The starting design is a nanobody (VHH) modeled against large ribosomal subunit protein uL11 from Sulfurimonas denitrificans, with all three CDRs resting on a patch of target loops and helices.

Target sequence: MAKKIMGYIKLQIEAGKATPAPPVGPALGQRGVNIMEFTKAFNEKTKDKMGFKVPVVITVFTDKSFTFVVKQPPASALLMHAAGLKGGSSNPLKNKVAKLTQAQLMEIVNRKIEDLNTDDKEAAAKTIAGSARSIGIEIVD

Starting nanobody sequence: QLQLVESGGGLVQAGGSMRLSCAASRNIDYYSVGWHRQAPGKQRELVAKIFLGIALYADSVKGRFTISRDNTKNTVYLQMNSLKVEDTAVYYCAAEGANEEEAYWGQGTQVTVSS

Folding the sequences together gives this model.
């Protein structure tokens, strides 16, 4: 019989920089999860994503053990980084246009769909294209 | 720490071509990686960068320079064609995380274009 799940903890944590401080420590401590064990494992697993805040889902079992899954950064964060928009305090207008081709958009789509238990790339592409347009990215060709 | 090792610089005649390489010590998939250059007496300027297959170029190099990434080797390349004397500079590889605190720089490689 598999271990029984006691619950899930869903957090957004800066990659490589989990600490026992809030919100991590209190969230894990309420469930009896070893905070230092989690922060060490999370930071090692996410060091290739520095600068992004990543979603994590922690599964807590009744024996107080845990597993976790690190999800991809939000599509808007990936798109902003790709287009160079994160330094945008010098962006004077909403109509500043960065351009991506459909092929380039699909690079983001393919990365995000890794989190999903689906192969509906068309639906994912439409959603991510909408996110791109909302932050000032024009999809060309 | 992420280490970046540049190679490929040197002397080239105007109109010639040169390829720079930037090898990373670990996975850089979620970093924006590219080159900046600094000519004597000038400010460092972005030349090109690539993130997840999406490339951005300075206007001064569009159509002449191509940036690419080899995911299997953690390496980013800058192919420089139709080189001009104005392209003479030290070229620095940089890898930038999503925020300003996670930038890593190589030591730089000299590119000299002679007429």

Residues are numbered sequentially along each chain, without an antibody scheme. In CDR1, Tyr30 lies among target Lys49, Phe52, Pro73, Leu78 and Arg111. In CDR2, Phe51 meets target Phe52, Leu78, His81 and Ala82, while CDR3 runs beside the target loop from Met50 to Phe52. All structures are computed, and every binding outcome is a prediction drawn from the modeled interface. Each mutant is compared with the working design, the best sequence up to that point.

Glu101Trp replaces a CDR3 glutamate that has no stable contact with the target. Predicted affinity is flat, and the mutation is not kept. Tryptophan finds no steady partner either, so its large surface probably goes unused, although a few contacts rearrange elsewhere.

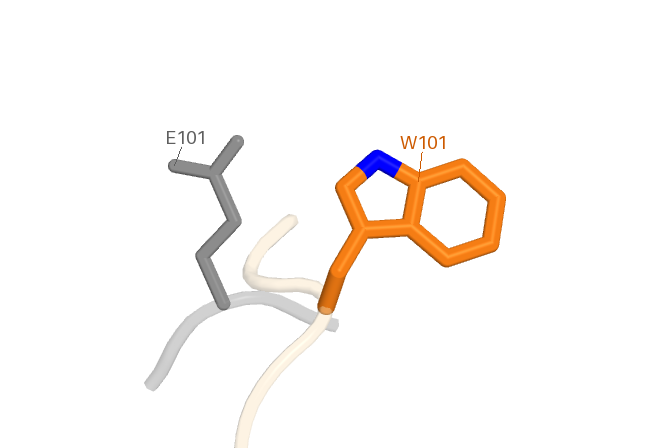
Glu101Trp is shown with the old binder overlaid on the new pose, the old side chain gray and the new one orange; target residues, blue in close-ups, are too distant to appear. In every panel, a dashed line is a polar contact in that particular model; the text follows the consensus of the predictions, so the two can differ.

Asn27Lys changes a CDR1 residue that rests against target Asp48. It likely leaves complex formation unaffected in the model, and Asn27 stays. The pose shifts, and lysine touches the same aspartate without forming a salt bridge, suggesting that a nearby opposite charge is not enough.

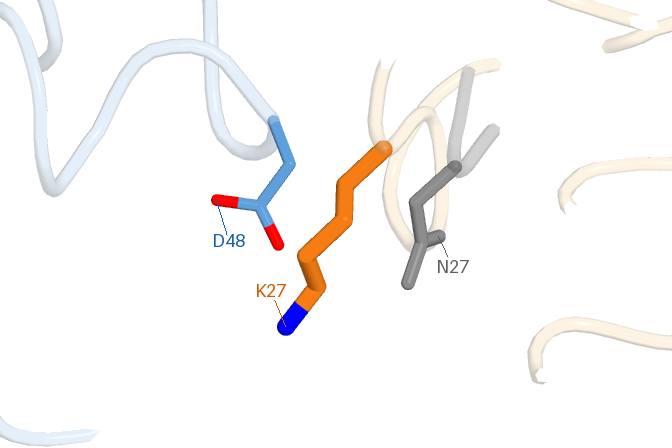
Asn27Lys is shown beside target Asp48.

Asn99Val alters a CDR3 residue that only grazes target Gly51. Relative to the working design, it is predicted to favor complex formation and is carried forward. Valine contacts target Glu14, Phe52 and Lys53 and forms a main-chain hydrogen bond with Gly51. Its nonpolar, beta-branched side chain plausibly covers the aromatic ring while encouraging an extended backbone that can pair with the target loop.

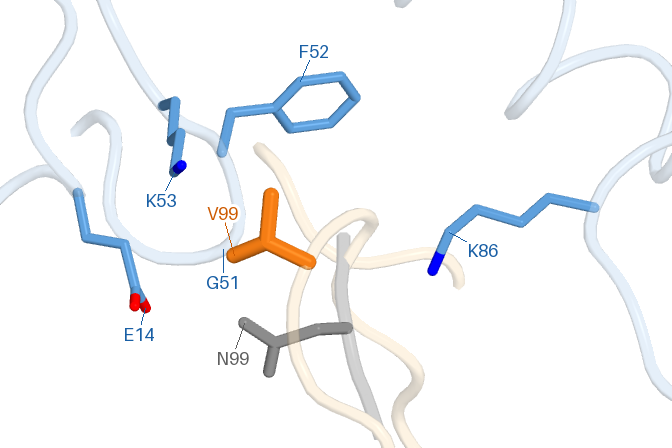
Asn99Val is shown with target Glu14, Gly51, Phe52, Lys53 and Lys86.

Gly53Ser adds a small hydroxyl side chain in CDR2, where glycine makes marginal contact with target Glu107. Computed affinity is about level, so the working design stands. Serine is just as peripheral. Binder Leu52 gains contact with that glutamate as Ile54 loses it, and such exchanges may cancel out.

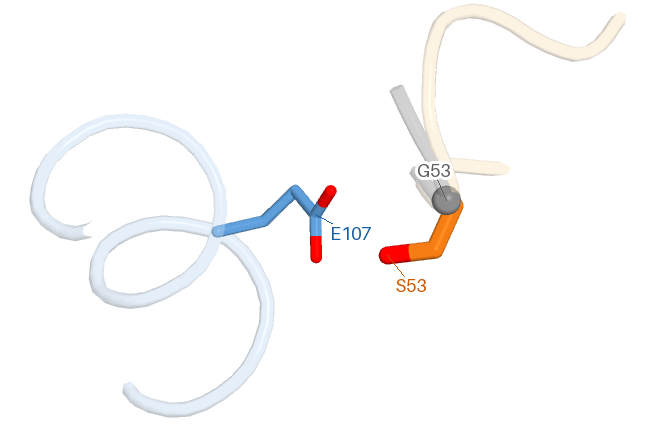
Gly53Ser is shown beside target Glu107.

Gly53Ser/Ile54Thr/Glu96Leu combines that serine with two other mutations. Beforehand, binder Ile54 lies against target Gln104, Glu107 and Ile108, and Glu96 in CDR3 makes a backbone hydrogen bond to target His81. The combination likely favors complex formation in the model and becomes the working design. Ser53 and Thr54 both hydrogen-bond to target Glu107, while Leu96 keeps the backbone bond and also leans on His81. Hydroxyls may suit the polar helix face, and leucine the histidine ring. Serine alone made no difference, but the individual contributions cannot otherwise be separated.

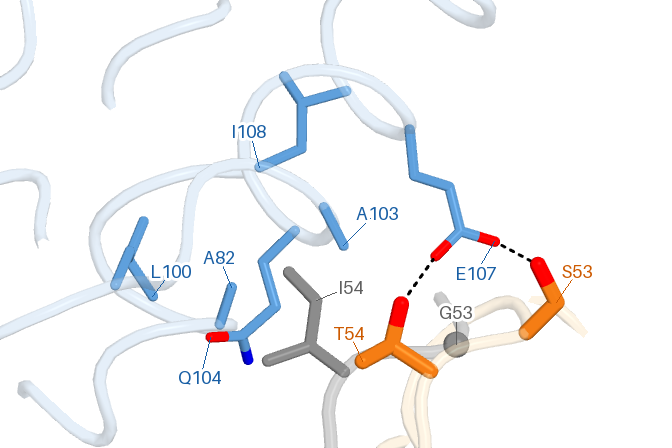
Ile54Thr and Gly53Ser are shown with target residues including Ala103, Gln104, Glu107 and Ile108.

Val99Asn restores the original residue where valine contacts target Glu14, Gly51 and Phe52. Relative to the working design, it is predicted to disfavor complex formation strongly, and Val99 is retained. Asparagine only brushes target Glu14 and Gly51, losing both the Phe52 contact and the main-chain bond. This supports the inference that nonpolar packing and backbone pairing together secure this part of CDR3.

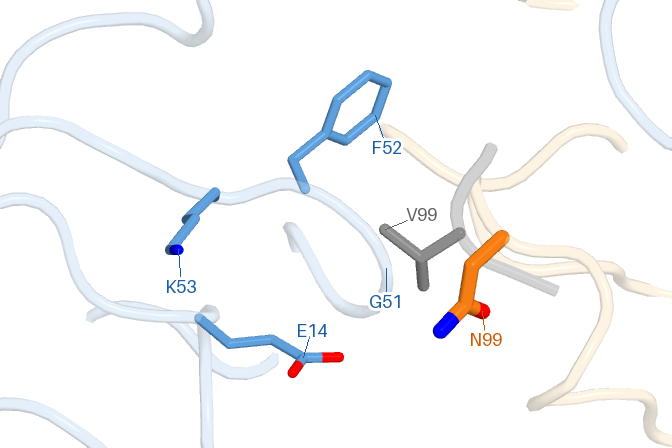
Val99Asn is shown with target Glu14, Gly51, Phe52 and Lys53.

Ala98Tyr enlarges a CDR3 residue that touches target Phe52 and His81 and pairs with the backbone of Gly51. Predicted affinity is slightly up, and the mutation is adopted. Tyrosine preserves these interactions, reaches target Ala77 and Met80, and adds a backbone hydrogen bond to Lys86, as does binder Gly97. Wider coverage of the helix may account for the small gain.

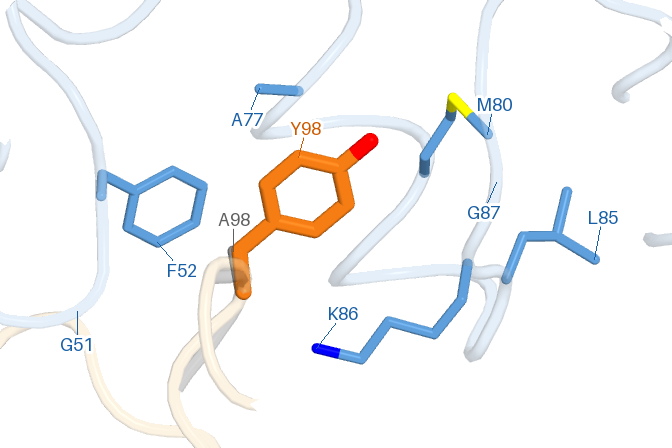
Ala98Tyr is shown with target residues including Gly51, Phe52, Ala77, Met80 and Lys86.

Tyr30Leu/Leu52Asp/Tyr98Thr changes all three CDRs. Binder Tyr30 sits among target Lys49, Phe52, Pro73 and Leu78 and hydrogen-bonds to Gln72. Binder Leu52 lies against target Glu107 and Arg111, and Tyr98 spans target Phe52, Ala77, Met80 and His81. The mutant likely disfavors complex formation by a large predicted margin and is discarded. It cannot be placed reliably on the target, so its contacts are unknown. Removing two aromatic rings and bringing an acid near target Glu107 could each contribute.

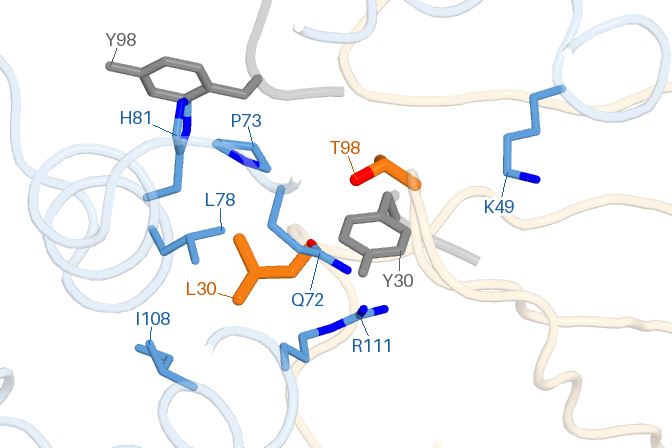
Tyr30Leu and Tyr98Thr are shown with target residues including Lys49, Gln72, Pro73, Leu78 and His81.

Ser53Arg replaces the CDR2 serine that hydrogen-bonds to target Glu107. Relative to the working design, it seems to favor modeled complex formation slightly and is kept. Arginine rests against the glutamate without a defined hydrogen bond or salt bridge. Its longer chain and general charge attraction may just outweigh the lost bond.

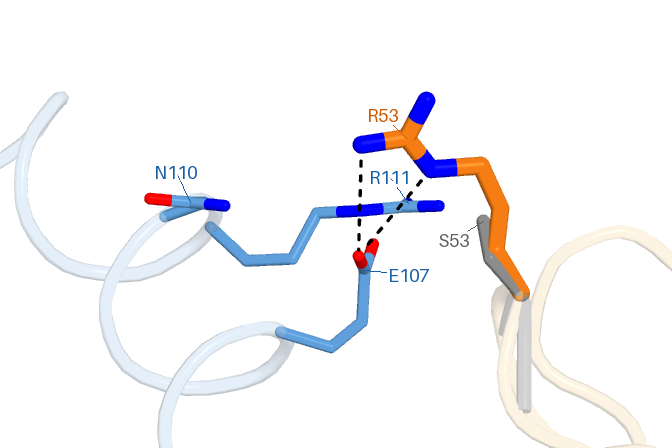
Ser53Arg is shown with target Glu107, Asn110 and Arg111.

Tyr30Gln removes the CDR1 ring that contacts target Lys49, Phe52, Pro73 and Leu78, from a residue now hydrogen-bonded to both Gln72 and Arg111. Predicted affinity is down, and Tyr30 stays. Glutamine retains target Lys49, Phe52 and the Arg111 bond but loses Pro73, Leu78 and Gln72. A flexible amide apparently cannot fill this largely nonpolar site as tyrosine does.

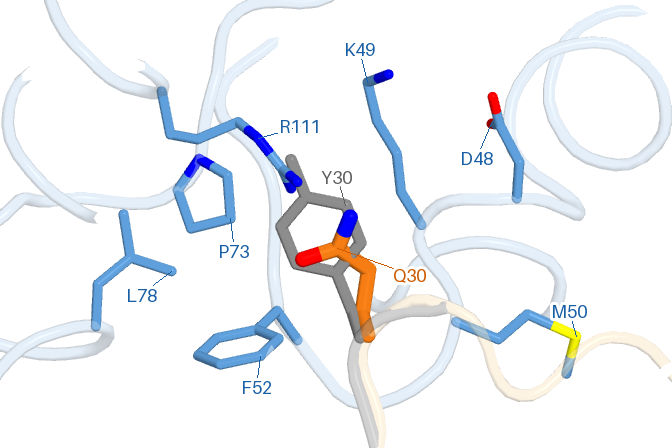
Tyr30Gln is shown with target residues including Lys49, Phe52, Pro73, Leu78 and Arg111.

Asn27Arg/Lys49Tyr/Phe51Leu alters CDR1 and CDR2. Binder Asn27 touches target Lys47 and Asp48, binder Lys49 scarcely reaches target Ala82, and binder Phe51 contacts target Phe52, His81 and Ala82. The set is expected to disfavor complex formation strongly and is dropped. Arg27 keeps the same partners and Tyr49 reaches target Pro92 and Leu93, but Leu51 loses target Phe52. Binder Ser32 and Leu96 also stop packing against target His81. Disruption of this central cluster may explain the loss, though no single mutation can be blamed.

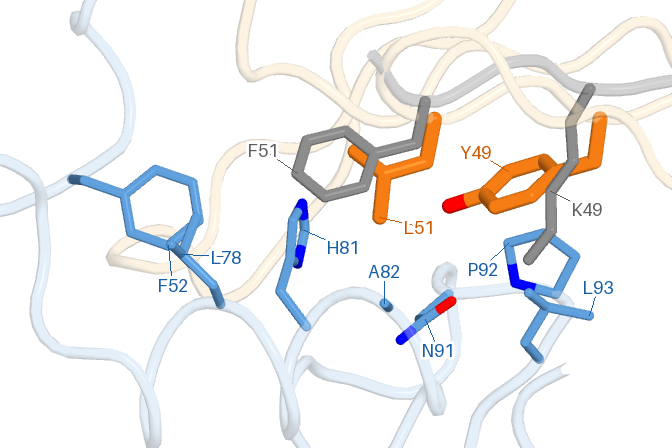
Phe51Leu and Lys49Tyr are shown with target residues including Phe52, His81, Ala82, Pro92 and Leu93.

Tyr98Ala removes the CDR3 ring that extends to target Ala77 and Met80. Relative to the working design, it seems to leave modeled complex formation unaffected, so Tyr98 remains. Alanine still touches target Phe52 and His81 and pairs with Gly51, while binder Glu100 gains a salt bridge to target Lys17 that may compensate. Given the slight earlier gain from tyrosine, the ring appears to add little.

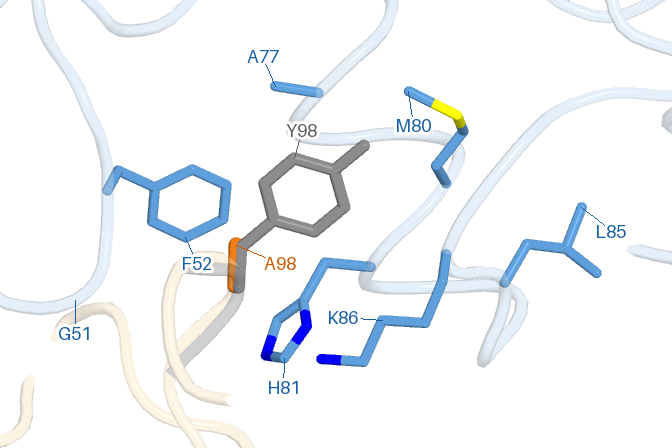
Tyr98Ala is shown with target residues including Gly51, Phe52, Ala77, Met80 and His81.

Phe51Gln puts an amide in place of the CDR2 ring lying against target Phe52, His81 and Ala82. Computed affinity falls, and Phe51 is retained. Glutamine keeps the two helix contacts but, like leucine at this position, misses target Phe52. An aromatic ring is probably better shaped to bridge the helix and the loop.

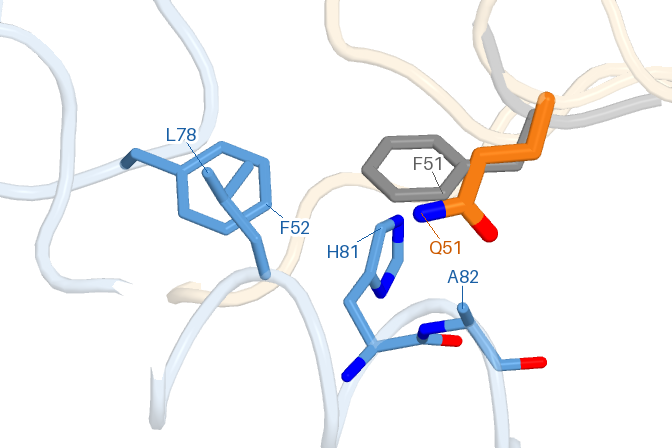
Phe51Gln is shown with target Phe52, Leu78, His81 and Ala82.

Arg53Gly/Tyr98Ala/Val99Glu removes the arginine beside target Glu107, the tyrosine reaching Ala77 and Met80, and the valine against Glu14, Gly51 and Phe52. It likely disfavors complex formation in the model and is not adopted. Gly53 hardly meets the target, and Ala98 makes its shorter-range contacts. Glu99 keeps the main-chain bond and touches target Glu14, Phe52 and Lys53, while binder Glu100 also approaches Glu14. Because Tyr98Ala alone was neutral, crowding of negative charges and loss of the arginine are plausible causes, but neither is isolated.

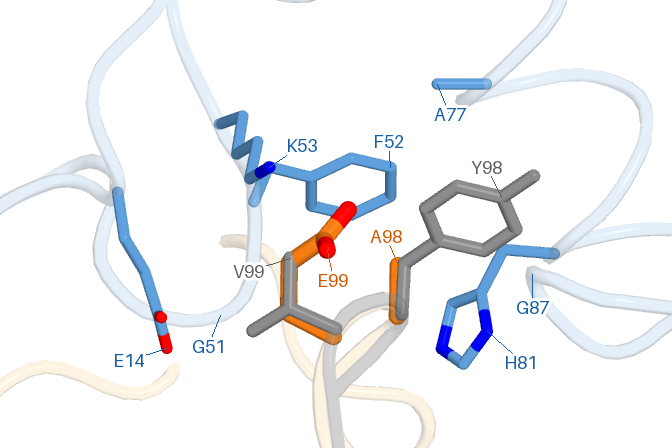
Tyr98Ala and Val99Glu are shown with target residues including Glu14, Gly51, Phe52, Lys53 and His81.

The best design overall carries Gly53Arg/Ile54Thr/Glu96Leu/Ala98Tyr/Asn99Val. It is predicted to bind far better than the starting design, and its interface is modeled with confidence.

Final nanobody sequence: QLQLVESGGGLVQAGGSMRLSCAASRNIDYYSVGWHRQAPGKQRELVAKIFLRTALYADSVKGRFTISRDNTKNTVYLQMNSLKVEDTAVYYCAALGYVEEEAYWGQGTQVTVSS

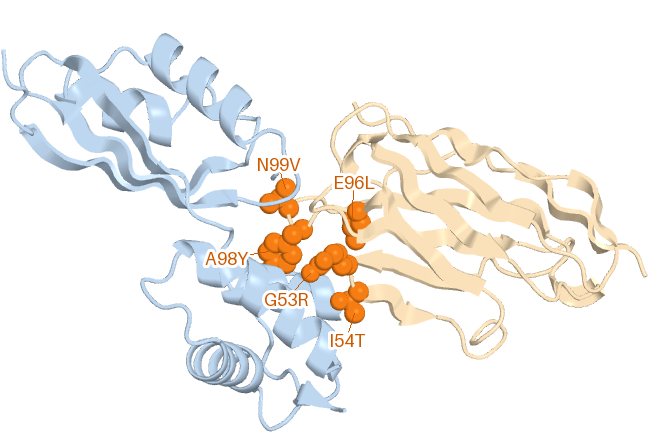
The final complex is shown with the target pale blue, the binder pale orange and the side chains that differ from the start as orange spheres.

The predictions favor a binder that surrounds target Phe52 and His81. Binder positions 30, 51 and 99 carry the interface most clearly: tyrosine at 30 combines packing with hydrogen bonding, phenylalanine at 51 bridges helix and loop, and a compact nonpolar valine at 99 accompanies backbone pairing with target Gly51. Threonine at 54 and leucine at 96 are supported only as part of a combination. Arginine at 53 helps slightly near target Glu107, and position 98 accepts alanine or tyrosine, with at most a small edge for the ring. The predictions argue against polar amides at 30, 51 and 99 and, more tentatively, against trading the aromatics at 30 and 51 for leucine or placing acids beside target Glu14 and Glu107.